# Nanobody swaps against an Asp23/Gls24 family protein

The target is the Asp23/Gls24 family envelope stress response protein from Metamycoplasma salivarium.

Target sequence: MEIEKLNEILISTIKTIAGIVEIRTINDEKLIVEYVKNNKSVVNIKLGIVLLTNAYAKTIVEELHQQISYCLAKLNIKIKVLDVYIKGTR

Starting nanobody, numbered sequentially along the chain: QVQLVESGGGLVQAGGSLRLSCAASGSIENILAMGWYRQAPGKQRELVAAITDRGSKLYADSVKGRFTISRDNAKNTVYLQMNSLKPGDTAVYYCNLEKLEGGDLQEYWGQGTQVTVSS

The two are predicted to dock like this:
Amino acid sequence: MEIEKLNEILISTIKTIAGIVEIRTINDEKLIVEYVKNNKSVVNIKLGIVLLTNAYAKTIVEELHQQISYCLAKLNIKIKVLDVYIKGTR
Amino acid sequence: QVQLVESGGGLVQAGGSLRLSCAASGSIENILAMGWYRQAPGKQRELVAAITDRGSKLYADSVKGRFTISRDNAKNTVYLQMNSLKPGDTAVYYCNLEKLEGGDLQEYWGQGTQVTVSS
């Protein structure tokens, strides 16, 4: 699958998670996802999130991991790295 | 029934590095997450970094690119590698562990280790 299309699928999935109000890429990257070198069945995911005030970040990251894993399993893709950065709350 | 032993804190000059360790022992089955919080004088305790049972990592944006959390599953130990330290990183750093006990979420805290970054 083209990585840009995979990125769109992941962004759409993450947007469904209660408590997340904004999703951002990290550093100067265009995408939140990349294939692991020499293996299109495994990805690294790095993203920033803005949370609702009083949201519990660890619970949200667990839900995020679960939803992404479920989505990727349908494509026979596993997560190697999931790194989440809390950019703020509002 | 869970013990958390922290080590690695200390005094360091700005730009320096420290590595914190937190070893868990006791009833450590069904760990959901381990991580680090910090509290500076007059401020609320804040999440610095966490690593979940599945290996997901969570960071405060203020430490992005400078701090790295990792875990040694064989030792039930998490590490916080702190690079490019700034005076604003001065705080007591607390290890935190979350687990299920009989279907209930339980949190455990270490005693804290002081990190002081001098300019």

Every complex here is a computed model, and every binding outcome is a prediction rather than a measurement.

## CDR2 against the target helix

Arg54→Ser, in the binder's CDR2, is predicted to strengthen binding to the target. Arginine rests against target His65. Serine keeps that contact and adds a hydrogen bond to target Glu62, so a short polar side chain seems to suit this helix face. Binder Tyr37 also gains packing with target Lys58, while binder Ser56 loses its hydrogen bond to His65. This variant becomes the running best.

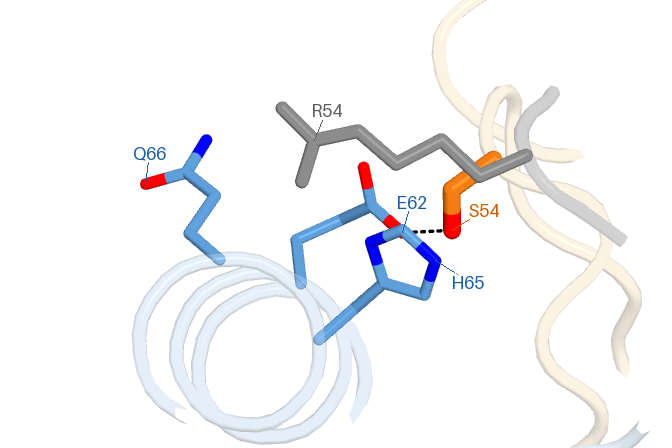
Arg54→Ser beside target Glu62, His65 and Gln66, with the old side chain gray, the new one orange and target residues blue. Here and below, any dashes link polar atoms that lie close in one sampled model; the description keeps to bonds found in a majority of the models.

Next is Ala50→Ser in CDR2. Predicted call: greatly reduces binding. The alanine methyl sits against target Lys58, which serine only grazes. A hydroxyl is probably a poor partner for the hydrocarbon stem of lysine. Ala50 stays.

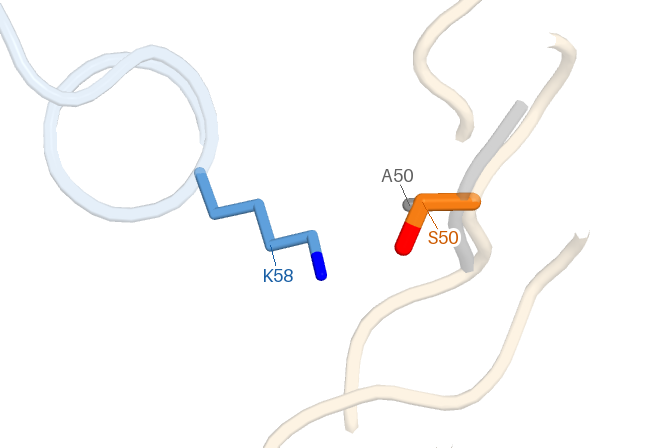
Ala50→Ser beside target Lys58.

With Leu58→Met in CDR2, computed binding comes out far weaker than for the running best. Leucine contacts Ala57, Lys58 and Val61 on the target helix and Val84 and Ile86 on the target strand. The methionine variant has no reliable modelled placement, so its contacts cannot be read. Leucine's compact, branched shape may fill this junction better than a flexible chain, and it stays.

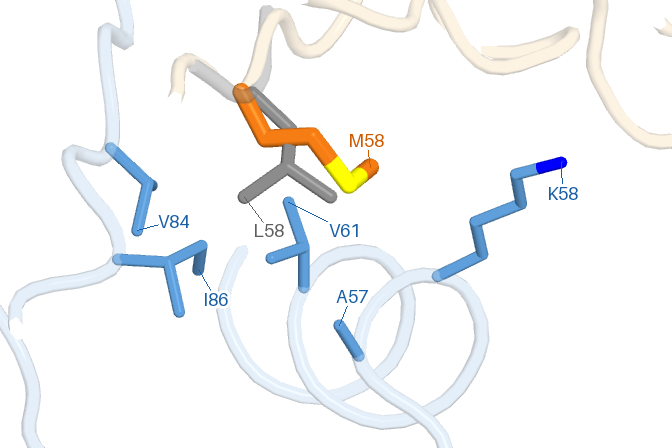
Leu58→Met among target Ala57, Lys58, Val61, Val84 and Ile86.

## CDR2 along the target strand

The combination of Ser56→Ala and Tyr59→Ser in CDR2 with Leu105→Phe in CDR3, compared with the running best, is predicted to reduce affinity. Ala56 keeps contact with target Leu82 and adds His65. Ser59 retains the backbone hydrogen bonds to target Val84 and Ile86 but loses tyrosine's packing against Tyr85. Leu105 only brushes target Tyr56, and Phe105 finds no lasting contact. The missing ring is a plausible cost, but the swaps cannot be judged separately, and none is kept.

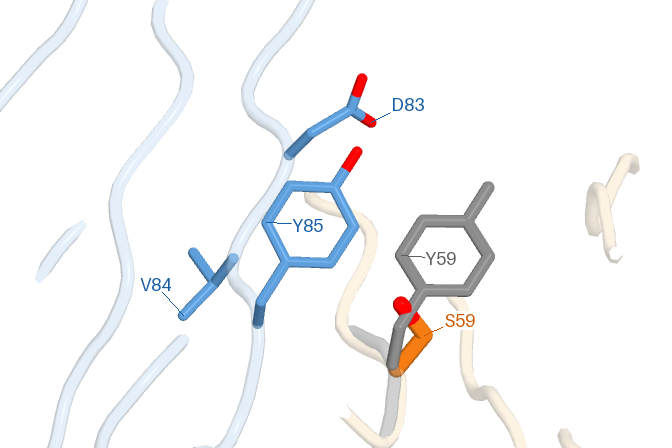
Tyr59→Ser beside target Asp83, Val84 and Tyr85.

With Tyr59→Trp, the binder's modelled hold on the target loosens sharply. Tryptophan preserves the backbone pairing and the contact with target Tyr85, and also reaches Asp83. The only loss is elsewhere, a hydrogen bond from binder Glu98 to target Tyr56, so the contacts do not readily explain so large a drop. Tyr59 stays.

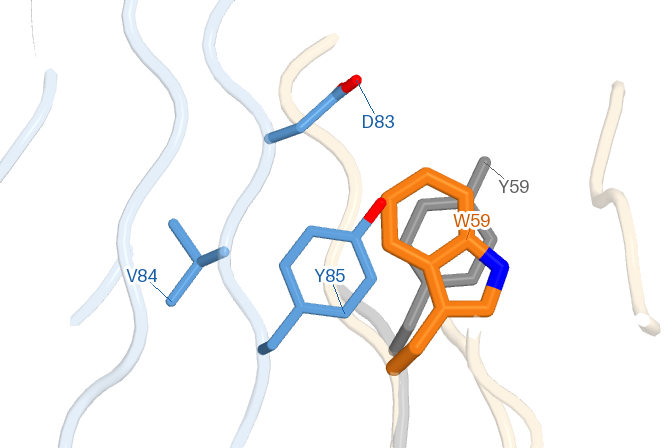
Tyr59→Trp beside target Asp83, Val84 and Tyr85.

Ser56→Met is predicted to weaken binding greatly. Serine lies against target Leu82, whereas the methionine variant settles into no dependable pose. One reading is that a long side chain lacks room here, between the target's strand and helix. The swap is dropped.

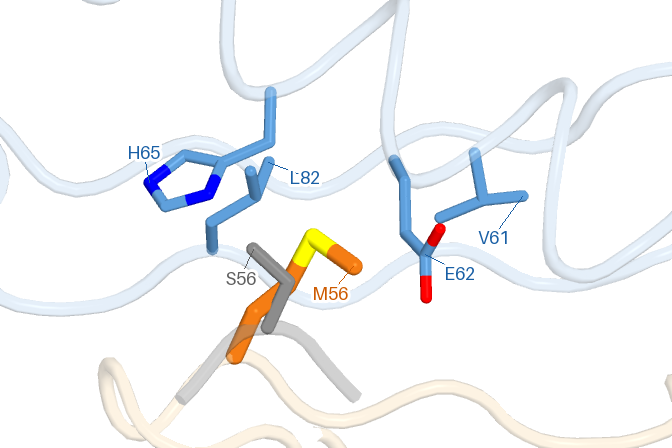
Ser56→Met near target Val61, Glu62, His65 and Leu82.

At the same position comes Ser56→Ile. Predicted call: greatly reduces binding. Isoleucine touches more of the target, adding Val61 and His65 to Leu82. However, binder Lys57 loses its backbone hydrogen bond with Leu82, binder Ser54 stops packing against His65, and binder Glu98 loses its bond to target Tyr56. The branched side chain may act as a wedge, gaining contacts at its neighbours' expense. It is not kept.

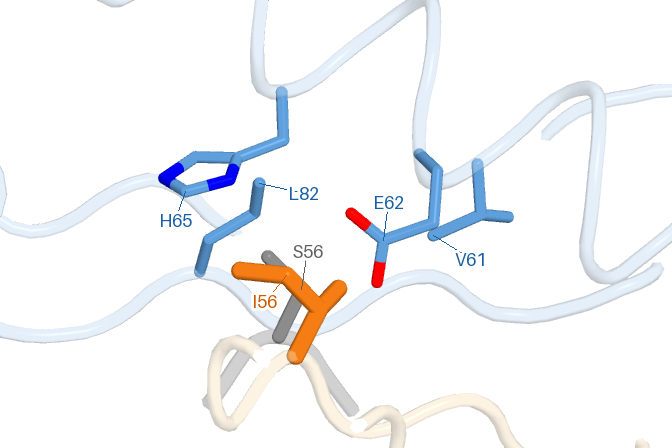
Ser56→Ile near target Val61, Glu62, His65 and Leu82.

## CDR3 at the rim

With Leu105→Lys, predicted binding comes out stronger than for the running best. Leucine scarcely reaches target Tyr56, while lysine forms a hydrogen bond to target Thr59. A long side chain with a polar tip appears more useful at this edge than a hydrophobic one with little to lean on. Lys105 joins Ser54 in the running best.

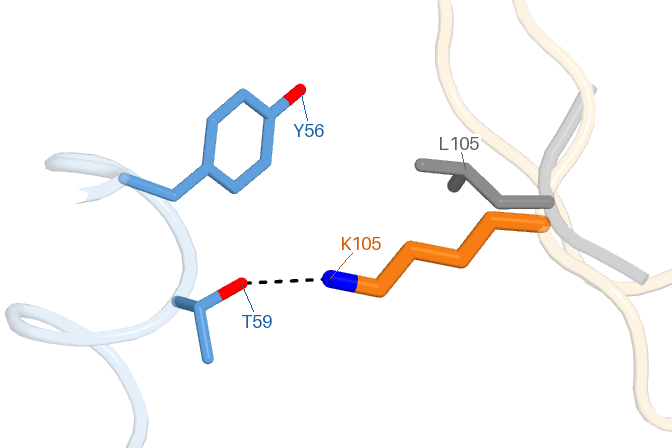
Leu105→Lys near target Tyr56 and Thr59.

## The CDR2 turn near target Glu62 and His65

Ser54→Val, compared with the running best, is predicted to reduce affinity by a wide margin. Valine still meets target His65 but has no hydroxyl to bond with Glu62. Binder Glu98 also ends up near Glu62, bringing like charges together. The result suggests that serine's hydrogen bond matters beyond its small size, and Ser54 stays.

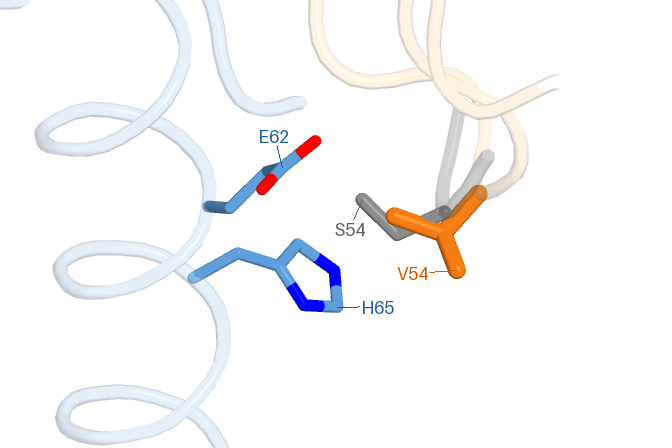
Ser54→Val beside target Glu62 and His65.

With Ser54→Trp, Ser56→Gly and the CDR3 swap Glu98→Asp together, the computed hold loosens markedly. Trp54 spreads over target Val61, His65 and Leu82 but gives up the bond to Glu62, and Gly56 only skims Leu82. The shorter Asp98 keeps the salt bridge to target Lys58 while losing its packing there and its contacts with target Tyr56. Binder Tyr37 also loses its hydrogen bond to Lys58. No single swap can be blamed, and the running best is unchanged.

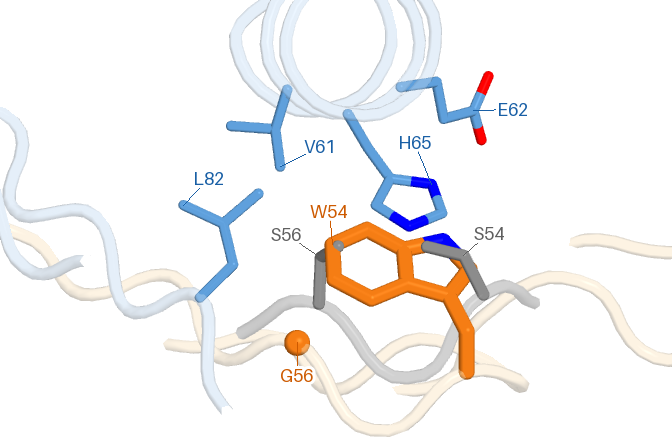
Ser54→Trp and Ser56→Gly near target Val61, Glu62, His65 and Leu82.

Ser56→Gly alone is predicted to strengthen binding greatly. Serine's packing against target Leu82 gives way to faint contact with Val61, His65 and Leu82. Nearby, binder Thr52 now meets target Val61, and the backbone of binder Asp53 bonds to target Glu62, although this brings their negative charges close. Hydrogen bonds are lost from binder Asp61, Lys105 and Glu107 to target Ile86, Thr59 and Tyr56, respectively.

Having no side chain, glycine probably lets the turn settle closer to the helix, a benefit apparently masked by the accompanying swaps in the previous variant. Gly56 is carried forward.

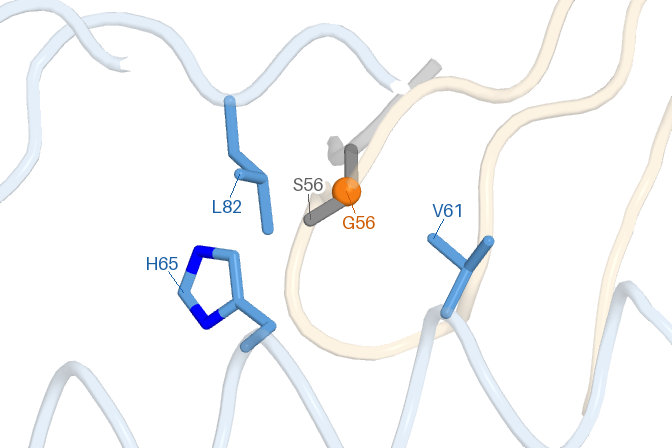
Ser56→Gly near target Val61, His65 and Leu82.

## CDR2 across helix and strand

The next variant combines Asp53→Lys, Ser54→Leu and Leu58→Gln. Predicted call: greatly reduces binding. No trustworthy pose emerges, so only the old contacts offer clues. Leu54 cannot make serine's side-chain bond to target Glu62, and Gln58 would put a polar amide among target Val61, Val84 and Ile86. Either could be costly, and the effect of Lys53 cannot be separated. The variant is set aside.

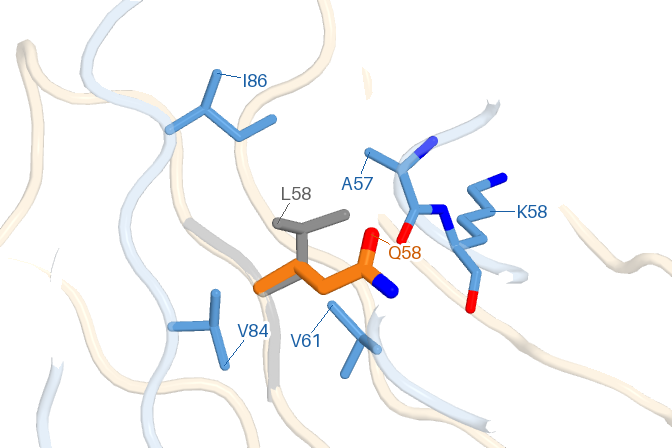
Leu58→Gln, with the variant laid onto the earlier design's pose, among target Ala57, Lys58, Val61, Val84 and Ile86.

With Tyr59→His, modelled binding comes out weaker than for the running best, where tyrosine lies against both Asp83 and Tyr85 of the target. Histidine keeps the backbone pairing and the Tyr85 contact, and trades packing against Asp83 for a hydrogen bond. Binder Asp53 loses its backbone bond to target Glu62. Since both a larger and a smaller ring fare worse, tyrosine's particular shape may be what fits, and it stays.

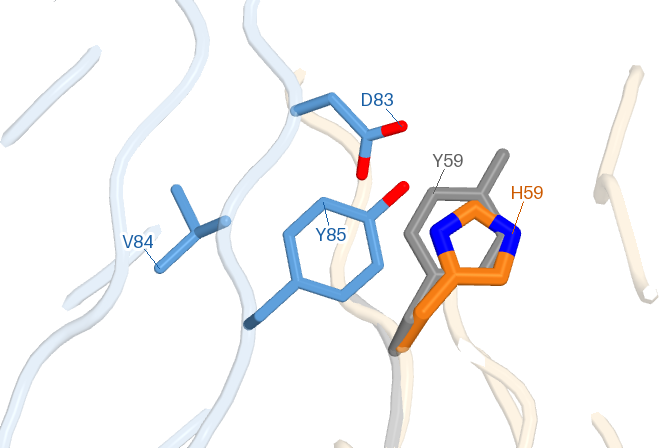
Tyr59→His beside target Asp83, Val84 and Tyr85.

The set of Ile28→Leu, Asp53→Lys and Lys57→His, compared with the running best, is predicted to enhance affinity. Binder position 28, in CDR1, has no stable target contact before or after. Lys53 keeps the backbone bond to target Glu62 and removes the neighbouring negative charge. His57 preserves backbone pairing with target Leu82 and Val84 and adds a hydrogen bond to Asp83. Charge relief and the new bond are both plausible contributors, though neither is isolated. All three swaps enter the running best.

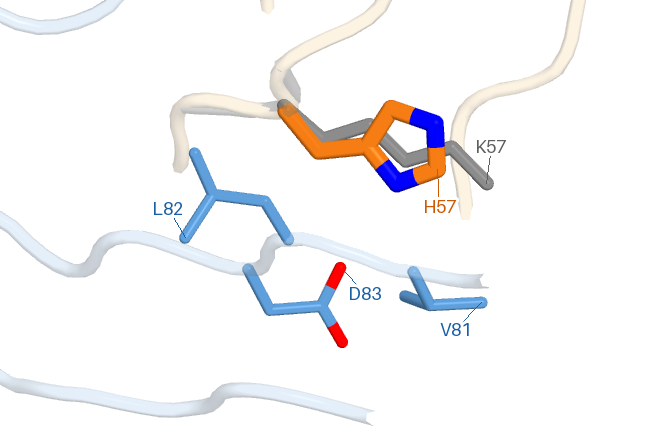
Lys57→His beside target Val81, Leu82 and Asp83.

With Ala50→Glu, Thr52→His and Tyr59→Leu, the predicted hold loosens severely. Glu50 hardly touches target Lys58 despite their opposite charges. His52 rests on target Lys58 and Val61 but lacks threonine's hydrogen bond to Glu62. Leu59 still covers target Asp83 and Tyr85 but loses the backbone bond to Ile86. Target Lys58 gains a salt bridge with binder Glu107 while parting from binder Tyr37 and Leu58, which suggests that its snug seat is disturbed. None of the swaps is kept.

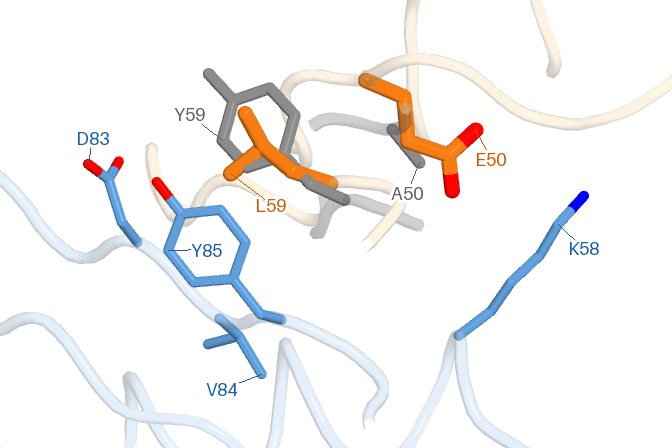
Tyr59→Leu and Ala50→Glu with target Lys58, Asp83, Val84 and Tyr85.

Gly56→Asp is predicted to weaken binding greatly. Where glycine makes only glancing contact, aspartate presses on target His65 and Leu82 and hydrogen bonds to His65, but also places its charge near Glu62. The backbones of binder Lys53 and Ser54 lose their bonds to Glu62 and His65, respectively. Added bulk probably displaces the turn, with repulsion compounding the cost. Gly56 stays.

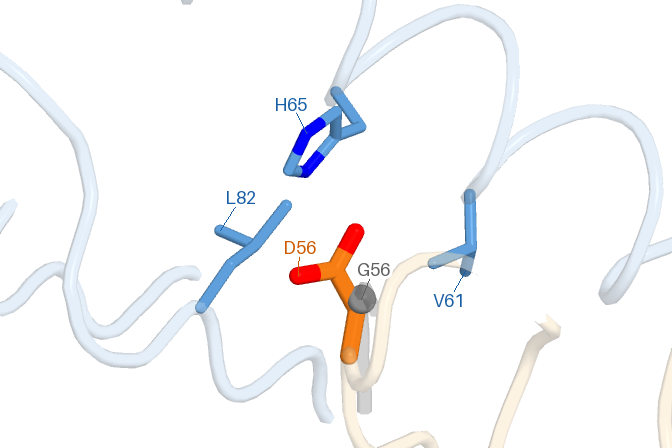
Gly56→Asp near target Val61, His65 and Leu82.

Next come Lys53→Arg, Gly56→Arg and Tyr59→Arg together. Predicted call: greatly reduces binding. The variant cannot be placed on the target with confidence. Crowding at binder position 56 and loss of the ring against target Asp83 and Tyr85 would both fit earlier results, but remain inferences. The running best stands.

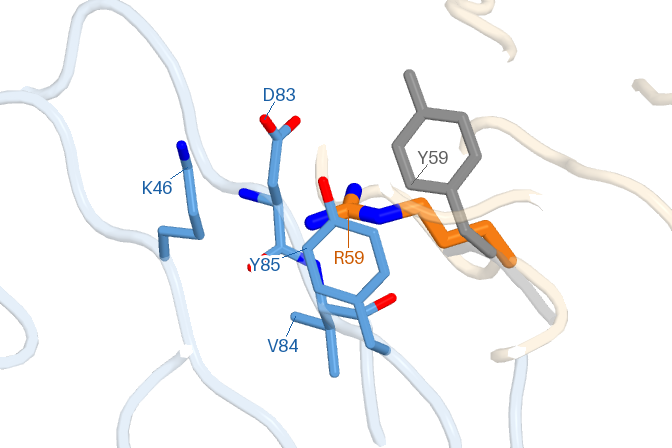
Tyr59→Arg, with the variant laid onto the earlier design's pose, near target Lys46, Asp83, Val84 and Tyr85.

With Thr52→Ser, Gly56→Ser and Leu58→Val, computed binding comes out far weaker than for the running best. Ser52 keeps the hydrogen bond to target Glu62 but loses threonine's packing against Val61 and Glu62. Val58 still reaches target Val61 and Ile86, but no longer Ala57 or Lys58. Ser56 leans on target His65 and Leu82, while binder Ser54 loses its backbone bond to His65. These modest-looking swaps seem to remove bulk where it helps and add it where it hinders. All are dropped.

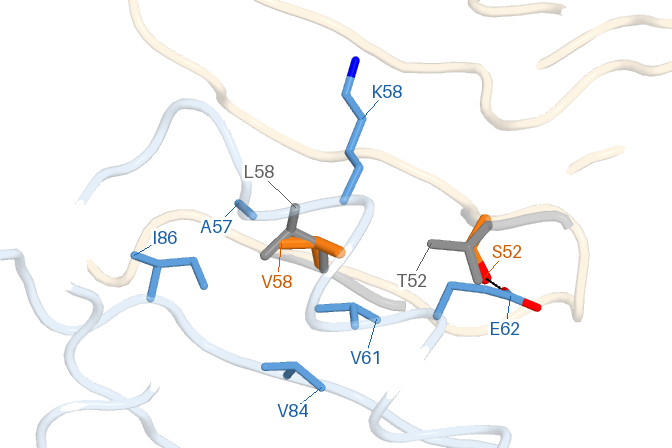
Leu58→Val and Thr52→Ser among target Ala57, Lys58, Val61, Glu62, Val84 and Ile86.

Lys53→Arg alone, compared with the running best, is predicted to roughly preserve affinity. Both residues are positively charged and bond to target Glu62 through the backbone, which probably explains why the exchange matters so little. Lys53 stays.

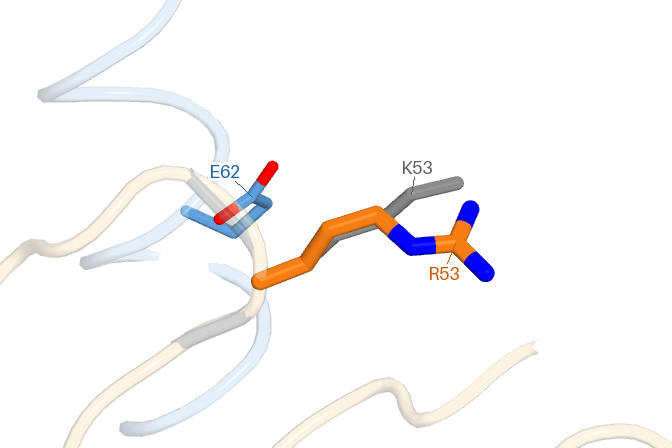
Lys53→Arg beside target Glu62.

## The whole interface

The overall best design carries Ile28→Leu, Asp53→Lys, Arg54→Ser, Ser56→Gly, Lys57→His and Leu105→Lys. It is predicted to bind far better than the starting nanobody, and its interface is modelled with confidence.

Final sequence: QVQLVESGGGLVQAGGSLRLSCAASGSLENILAMGWYRQAPGKQRELVAAITKSGGHLYADSVKGRFTISRDNAKNTVYLQMNSLKPGDTAVYYCNLEKLEGGDKQEYWGQGTQVTVSS

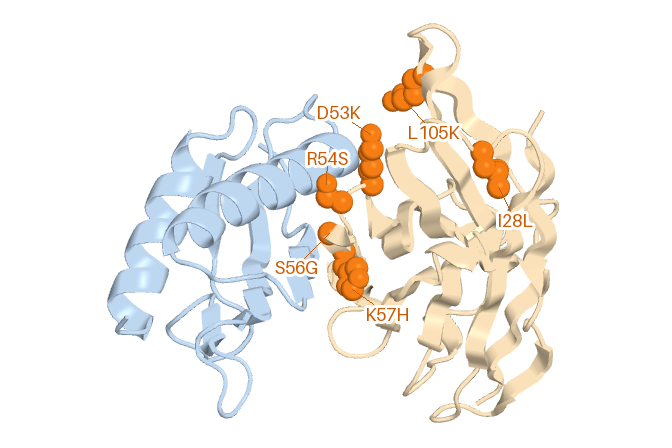
The whole final complex, with the target pale blue, the binder pale orange and side chains that differ from the start as orange spheres.

The predictions favor a binder whose CDR2 pairs with the target strand while lying close to the helix. Binder positions 57 and 59 supply backbone hydrogen bonds to target Leu82, Val84 and Ile86. Tyrosine is preferred at 59, and histidine at 57 adds a bond to target Asp83, though its own contribution is untested. Between them, binder Leu58 provides a branched hydrophobic bridge from strand to helix.

In the binder's turn, the models favor glycine at 56 and small hydroxyl side chains, Thr52 and Ser54, facing target Glu62. Position 53 accepts lysine or arginine about equally. Target Lys58 is held by binder Tyr37, Ala50, Leu58, Asn96 and Glu98, which offer packing, hydrogen bonds and a countercharge, with a small nonpolar residue preferred at 50. At the rim, lysine is favored over leucine at binder position 105, although its hydrogen bond does not persist in the final model.

The predictions argue against bulk at binder position 56, polar replacements at 50, hydrophobic ones at 54, and reshaping Leu58 or Tyr59. Acidic side chains near target Glu62 also look unfavorable. Extra contacts at one residue are a poor guide on this target when they cost the backbone hydrogen bonds around it.